Researcher: The target is antibiotic biosynthesis monooxygenase from Pseudomonadota, possibly one domain of it: MSAFNVVRFRVKPGQEAAFVDAHRDLAPAWPGLRRFALVQTGASSFCLIGEWQDMASIAAARPAMGAQLDRFRALLEDLGGGLGVTDPVSGEAVLEVQQVSAPTGP

The starting binder is this nanobody: QLQLVESGGGLVQAGGSLRLSCTASGSTYEMGWFRQGPGKEREFVAVIIVVIGKTYYVDSVKGRFTISRDNAKNTLYLQMNSLKSEDTAVYYCAAWKDRIPTTWYWGKGTRVTVSS

The predicted pose of the binder on its target:
């Protein structure tokens, strides 16, 4: 059962390139991570979306996620409302719909 | 601010059983167990999502270990059956208070030694 994590960020103005670069050099060494995307949702707003094999893989990675956040925390603004610098959610997929009519990679 | 106090570790023969406990001083979103064997990095063992009661395990302990929680006591348990020497480690209770990684908390750990 696939699992996903989604994390919202607000980056200090002028630090967007540094924020993206910090994620570019991430090693894909997190067991169970299938892919992730860093999505720009506004001028300084971003959303990280990770697709994982399962919820156990996300749970196992939480210490590494915290360590990674510490590496770029200085680039982030407080989101307000008591959230601090991140707004994370995660969970198991309860519905997956795949458009498999074109699965024909080599 | 969140305090986690583990207990229940000890020496046990292979094939034996042990139950670990962890009492939290406040409410939590997720609670789990990690372990660190001699010369190894800390690794995930099991987690419970407190609100929905779902549990997840690393493959090497599935069918042998059971995580559970007593909500009234804010106490997490790990029932460890069919113990193997490879389960020898310091077991750490961990908790995520608000889903925010920076509010992540660890206990001091409790040692489990499995003798052959």
């Amino acid at each position: 059962m696939s699992a996903f994590n989604v994390v919202r960020f607000r980056v200090k103005p002028g630090q967007e390139a540094a924020f993206v670069d910090a994620h570019r050099d991430l090693a894909p060494a997190w067991p169970g991570l299938r892919r992730f995307a860093l999505v720009q949702t506004g001028a300084s707003s971003f959303c990280l979306i990770g697709e994982w094999q399962d919820m156990a893989s996300i749970a196992a990675a939480r210490p590494a996620m915290g360590a990674q956040l510490d590496r770029f925390r200085a680039l982030l603004e407080d989101l307000g409302g008591g959230l601090g610098v991140t707004d994370p959610v995660s969970g198991e997929a309860v519905l997956e719909v795949q458009q498999v009519s074109a699965p024909t990679g080599p | 601010q969140l305090q986690l106090v583990e207990s229940g570790g000890g020496l046990v023969q292979a094939g034996g059983s042990l139950r670990l406990s962890c009492t939290a001083s406040g409410s939590t979103y997720e609670m789990g167990w990690f372990r660190q064997g001699p010369g190894k990095e800390r690794e995930f063992v099991a987690v419970i999502i407190v609100v929905i009661g779902k549990t997840y395990y690393v493959d090497s302990v599935k069918g042998r270990f059971t995580i559970s929680r007593d909500n009234a006591k804010n106490t997490l348990y790990l029932q460890m059956n069919s113990l193997k020497s490879e389960d020898t480690a310091v077991y750490y209770c961990a908790a995520w208070k608000d889903r925010i990684p920076t509010t992540w908390y660890w206990g001091k750990g409790t040692r489990v030694t499995v003798s052959s």

Where does it sit?

Modeller: It lies across the target's helical surface from M55 to R73 and the neighboring loop and strand from G82 to E92. Binder F34, F44 and V47 cover a patch formed by target A56, A59, A60 and P63, while binder E30 and K54 form salt bridges with target R62 and E92, respectively. Numbering runs sequentially along each chain, without an antibody scheme. All structures and binding effects here are computed, not measured.

Researcher: What does T103Y do, in the binder's CDR3 loop?

Modeller: Predicted binding is about the same, so the start stays. Threonine has no steady partner and tyrosine reaches target P88, but binder T102 loses target L69 and R73, which may cancel the gain.

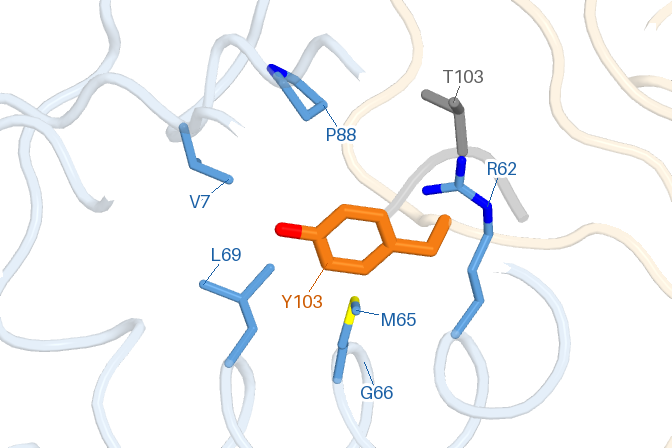
T103Y near target R62, L69 and P88, with the old side chain gray, the new one orange and target residues blue. Throughout, dashed lines are the polar contacts of just the one model drawn; the discussion ignores those that don't recur across predictions.

Researcher: And P101L, in the same loop?

Modeller: It leaves predicted binding essentially unchanged and is not kept. Leucine gives up proline's contact with target P88, and binder T102 loses target R73, apparently at little cost.

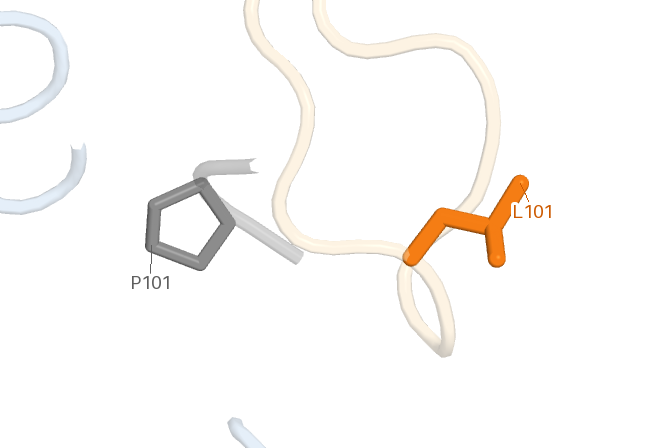
P101L, with no target residue close enough to be drawn.

Researcher: What about R99Y?

Modeller: Predicted binding is weaker. Arginine only grazes target D87, P88 and V89, and the variant cannot be placed reliably, so the contacts leave the loss unexplained.

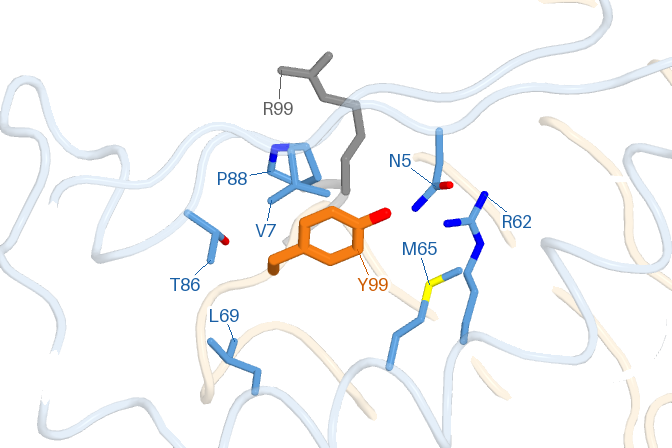
R99Y laid onto the earlier pose, near target R62, T86 and P88.

Researcher: How do Y29R, W96L and T103Y fare together?

Modeller: They give stronger predicted binding and become the best design so far. In CDR1, binder Y29 merely brushes target S90, whereas arginine hydrogen-bonds to the target's P88 backbone. Binder L96 rests on target R62, as tryptophan does. Binder Y103 now lies along target G66, L69, D70 and R73, hydrogen-bonding to the last two. Binder T102 gains a hydrogen bond to target T86 but loses target R73. Since T103Y alone is neutral, the credit belongs to the combination.

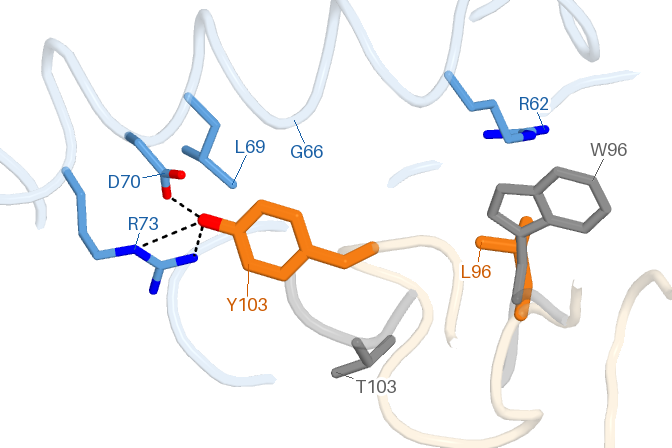
T103Y and W96L with target R62, G66, L69, D70 and R73.

Researcher: On that design, what does Y56W do, beside CDR2?

Modeller: Predicted binding weakens. Either ring contacts target M55 and A56, but binder R29 and T102 lose their hydrogen bonds to the target. The larger ring may shift how the nanobody sits.

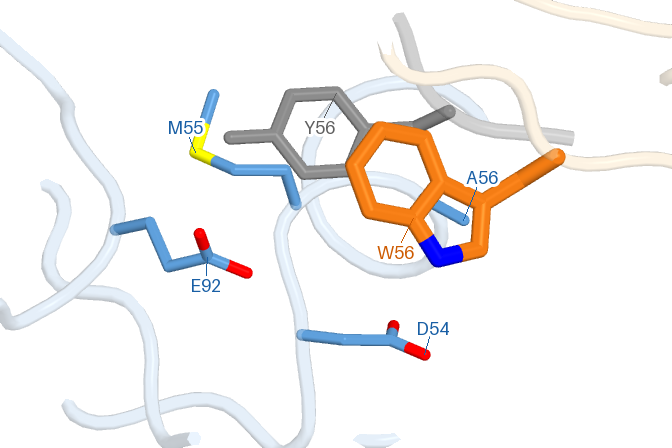
Y56W with target M55, A56 and E92.

Researcher: And E30L, in CDR1?

Modeller: Predicted binding is much weaker. Uncharged leucine cannot keep glutamate's salt bridge to target R62, a likely reason why no dependable pose emerges.

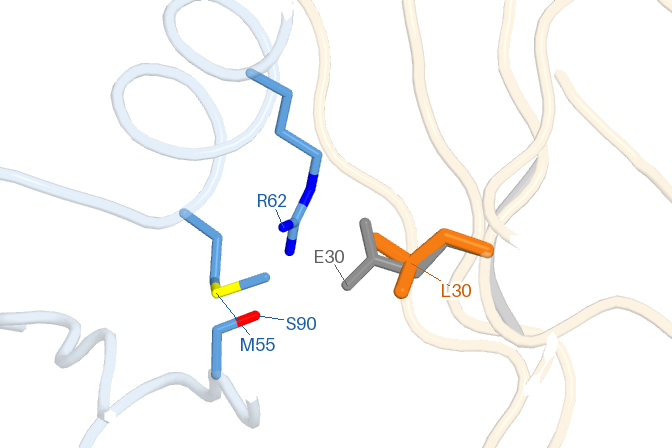
E30L laid onto the earlier pose, near target M55, R62 and S90.

Researcher: What if E30L comes with I49H and P101D?

Modeller: Far weaker binding is predicted, with an uncertain placement. Besides removing the bridge to target R62, this puts polar side chains where isoleucine meets target M55 and proline meets target P88. Their separate costs are unknown.

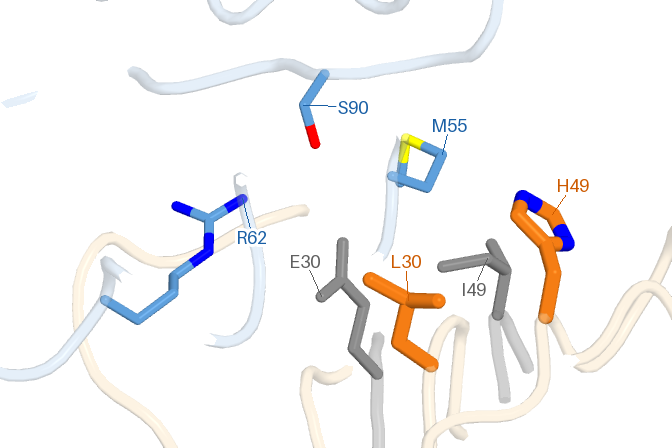
E30L and I49H with target M55, R62 and S90.

Researcher: What about E30D?

Modeller: Predicted binding is again much weaker, and the pose is unresolved. Aspartate keeps the charge but is one carbon shorter, suggesting that pairing with target R62 also requires glutamate's reach.

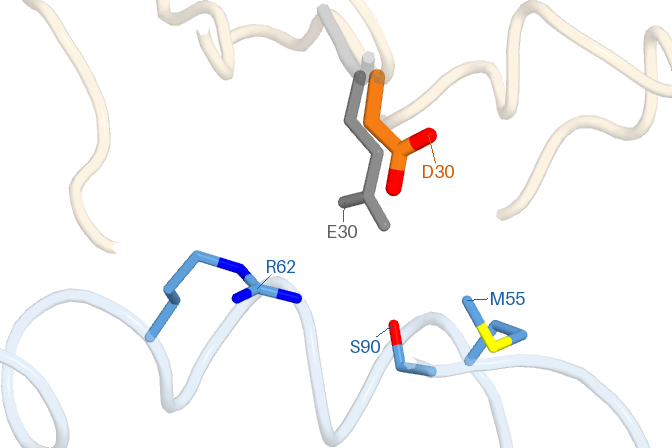
E30D with target M55, R62 and S90.

Researcher: How does the variant with R29L, L96D and R99W do?

Modeller: It has far weaker predicted binding and no reliable pose. Leucine cannot supply arginine's hydrogen bond to target P88, aspartate replaces a nonpolar contact with target R62, and tryptophan adds bulk where arginine skims target G81, G82 and L83. Any of these could contribute.

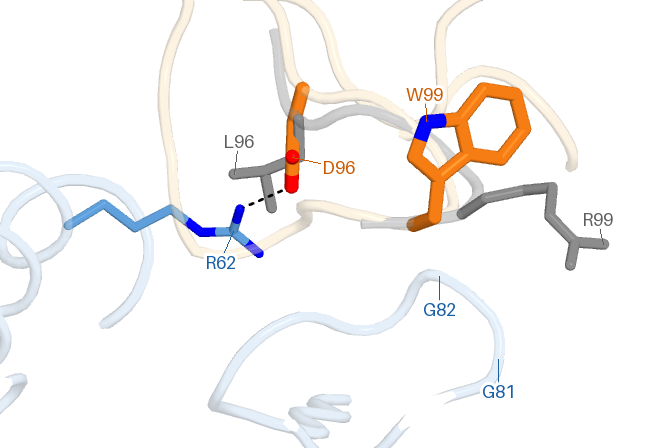
R99W and L96D with target R62, G81 and G82.

Researcher: And Y103L?

Modeller: Binding is predicted to be weaker. Leucine keeps none of tyrosine's contacts with target G66, L69, D70 and R73. That helix seems to suit a broad ring tipped with a hydrogen-bonding hydroxyl.

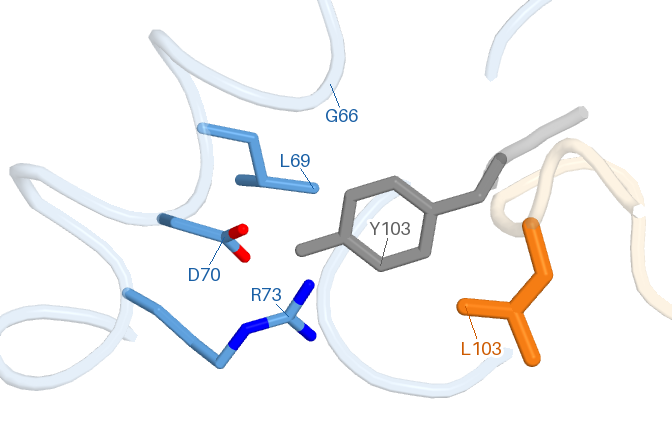
Y103L with target G66, L69, D70 and R73.

Researcher: What happens with P101N?

Modeller: Predicted binding weakens. Proline rests against target P88, which asparagine hardly reaches. Binder T102 picks up that contact, but it and binder R29 lose their hydrogen bonds, perhaps because the loop rearranges.

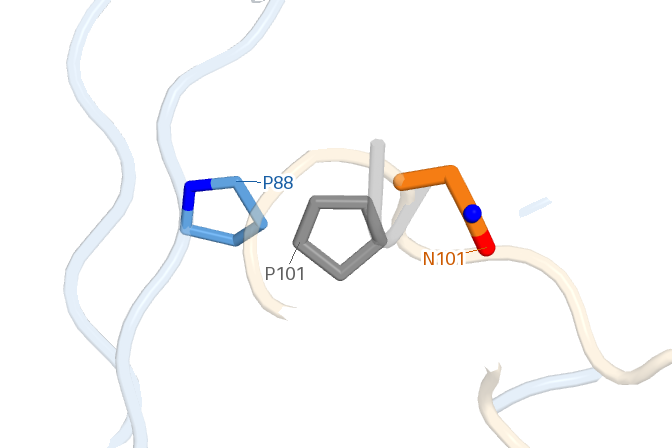
P101N with target P88.

Researcher: What about W104L, late in CDR3?

Modeller: Predicted binding is stronger, making this the best design so far. The contacts do not explain why. Tryptophan touches target A59, R62 and P63 and hydrogen-bonds to the A59 backbone, while leucine has no steady partner in this variant.

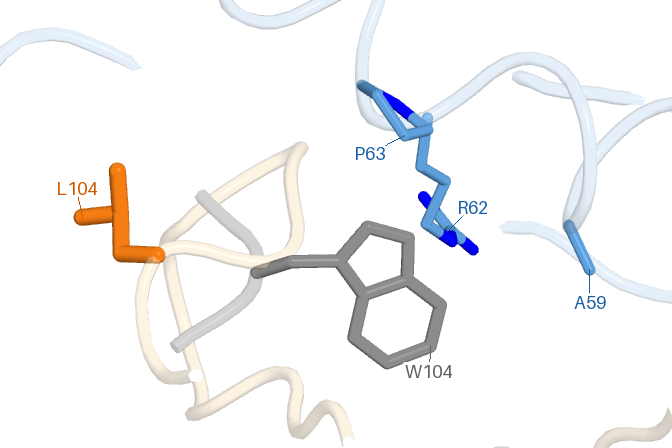
W104L with target A59, R62 and P63.

Researcher: With that carried forward, what does Y56S do?

Modeller: It weakens predicted binding. In the best design so far, tyrosine covers target M55, A56 and E92 and hydrogen-bonds to that glutamate. Serine retains only target A56, its hydroxyl presumably falling short of the acid.

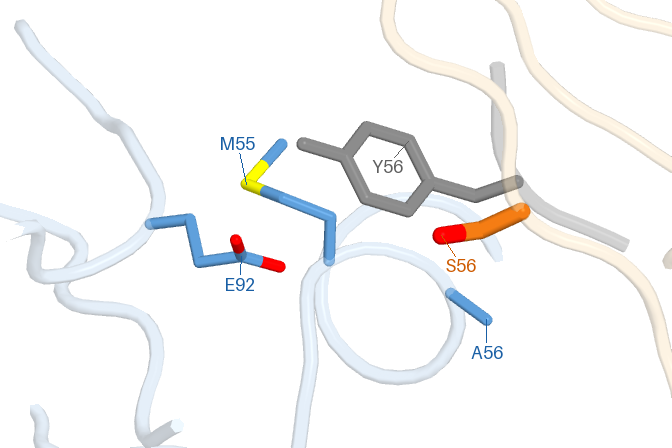
Y56S with target M55, A56 and E92.

Researcher: And Y56V?

Modeller: Predicted binding is much weaker. Valine preserves the contacts with target M55 and A56 but loses target E92, so nonpolar contact alone appears insufficient.

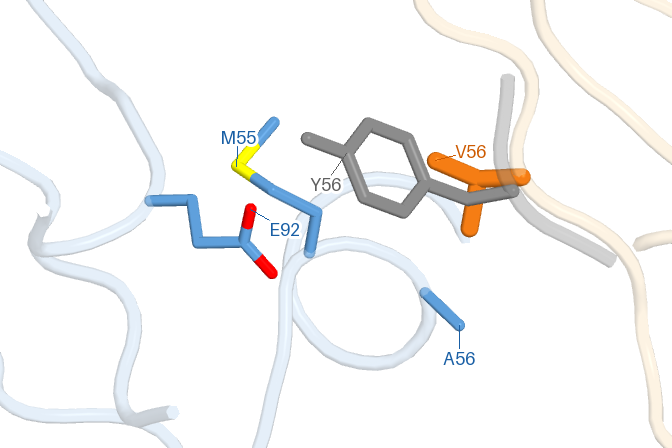
Y56V with target M55, A56 and E92.

Researcher: How about Y56I?

Modeller: This too gives much weaker predicted binding. Isoleucine meets target M55 and A56 and misses E92, like valine. Neither has a ring or hydroxyl, though the contacts do not show why serine costs less.

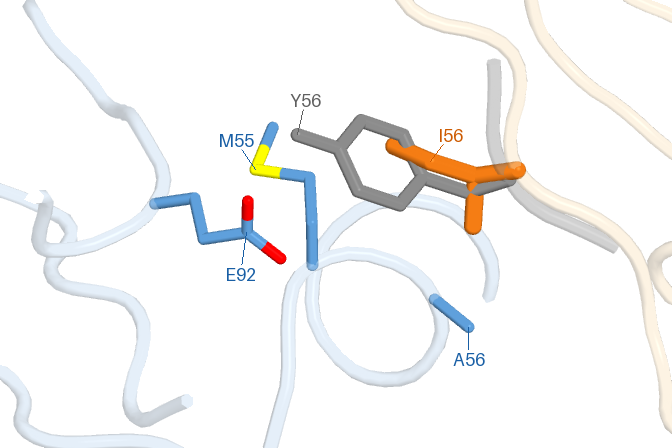
Y56I with target M55, A56 and E92.

Researcher: What do E30D, R99D and I100W do together?

Modeller: Predicted binding becomes far weaker. The salt bridge to target R62 disappears. So do the contacts binder R99 has by now: packing against target L83, a backbone hydrogen bond to target T86 and a salt bridge with target D87, which aspartate might repel. Tryptophan meets target P88 more fully than isoleucine, without making up the loss.

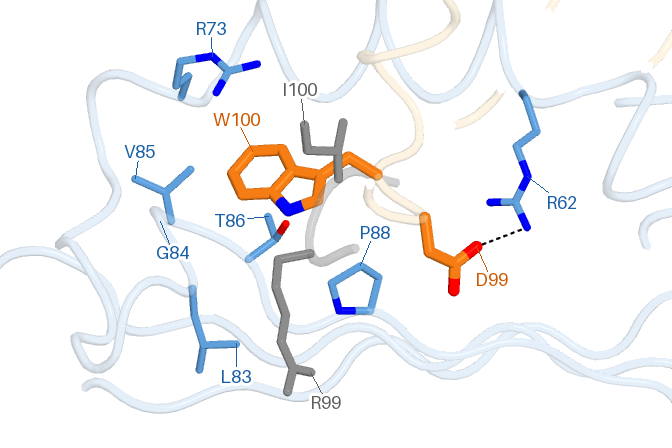
I100W and R99D with target R62, L83, T86 and P88.

Researcher: And Y56K?

Modeller: Much weaker binding is predicted, with no trustworthy pose. Lysine could in principle pair with target E92, but a flexible charged chain seems a poor replacement for a ring that also covers target M55 and A56.

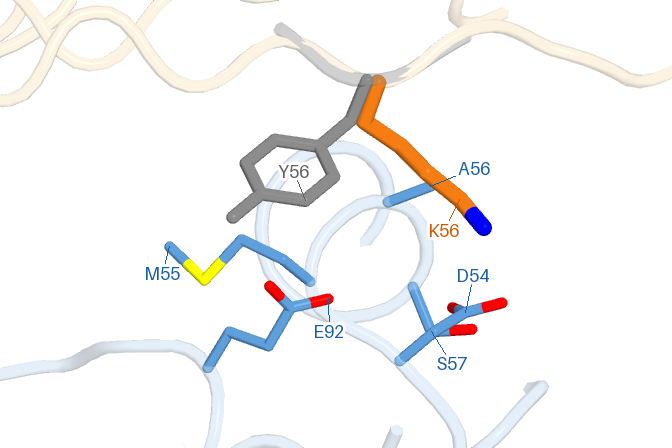
Y56K laid onto the earlier pose, near target M55, A56 and E92.

Researcher: What does P101S do?

Modeller: Predicted binding is stronger, and the substitution is kept. Proline contacts target L69, T86 and P88, with a backbone hydrogen bond to target R62, whereas serine only grazes P88. However, binder R99 gains a hydrogen bond to the target's P88 backbone, and binder I100 settles against target L83. A more flexible backbone may help these neighbors, but leucine and asparagine bring no gain in earlier designs, so serine's small size or the surrounding substitutions probably matter.

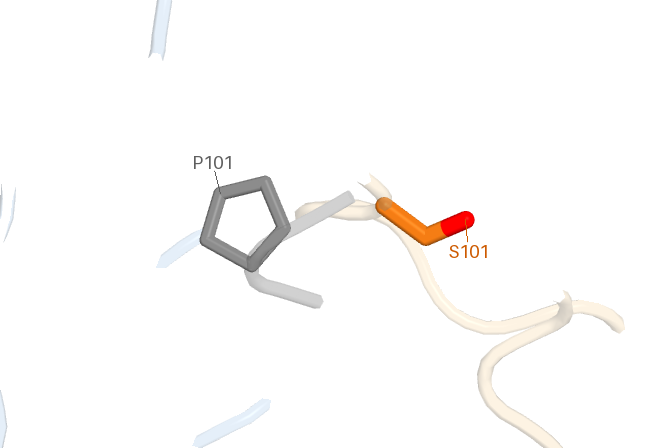
P101S, with no target residue near enough to be drawn.

Researcher: And L104R?

Modeller: Predicted binding is far weaker. In the best design so far, leucine lies against target R62 and P63. Arginine instead sits near target R73, where the positive charges probably repel, and binder R99 and I100 lose their newly gained contacts.

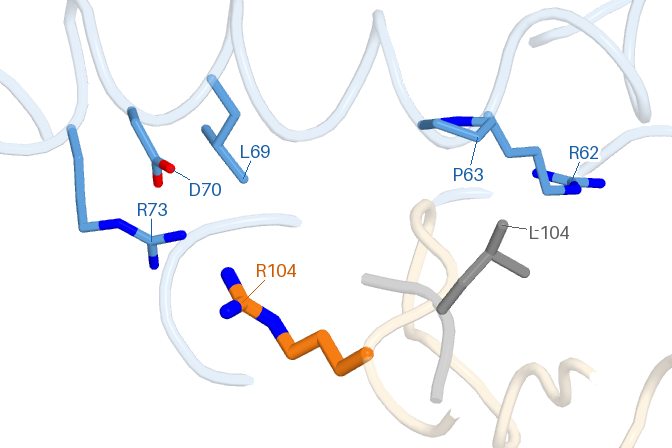
L104R with target R62, P63 and R73.

Researcher: Which design is best overall?

Modeller: The one carrying Y29R, W96L, P101S, T103Y and W104L: QLQLVESGGGLVQAGGSLRLSCTASGSTREMGWFRQGPGKEREFVAVIIVVIGKTYYVDSVKGRFTISRDNAKNTLYLQMNSLKSEDTAVYYCAALKDRISTYLYWGKGTRVTVSS

Its predicted binding is much stronger than the start's, and its interface is modelled with confidence.

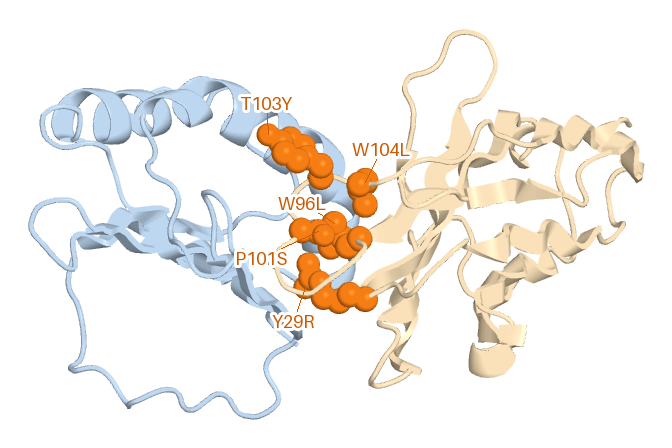
The final complex, with the target pale blue, the binder pale orange and side chains that differ from the start as orange spheres.

Researcher: What does this target want from a binder?

Modeller: The predictions favor glutamate at binder position 30, with the charge and length to reach target R62, and two tyrosines that combine packing with hydrogen bonding: Y56 against target M55, A56 and E92, and Y103 along the target helix from G66 to R73. They also favor binder R99 beside target D87, a small serine at 101 in this setting, and leucine at 104 over target R62 and P63.

Binder F34, F44, V47 and W106 cover the alanine and proline patch, and binder K54 pairs with target E92, though no variant tests them. Binder R29 and L96 are supported only as part of a combination, and R29 ends up near the like charge of target R62.

The predictions argue against shortening or neutralizing binder E30, replacing either tyrosine with an aliphatic side chain, putting tryptophan, serine or lysine at binder 56, and placing a positive charge at binder 104, near target R73.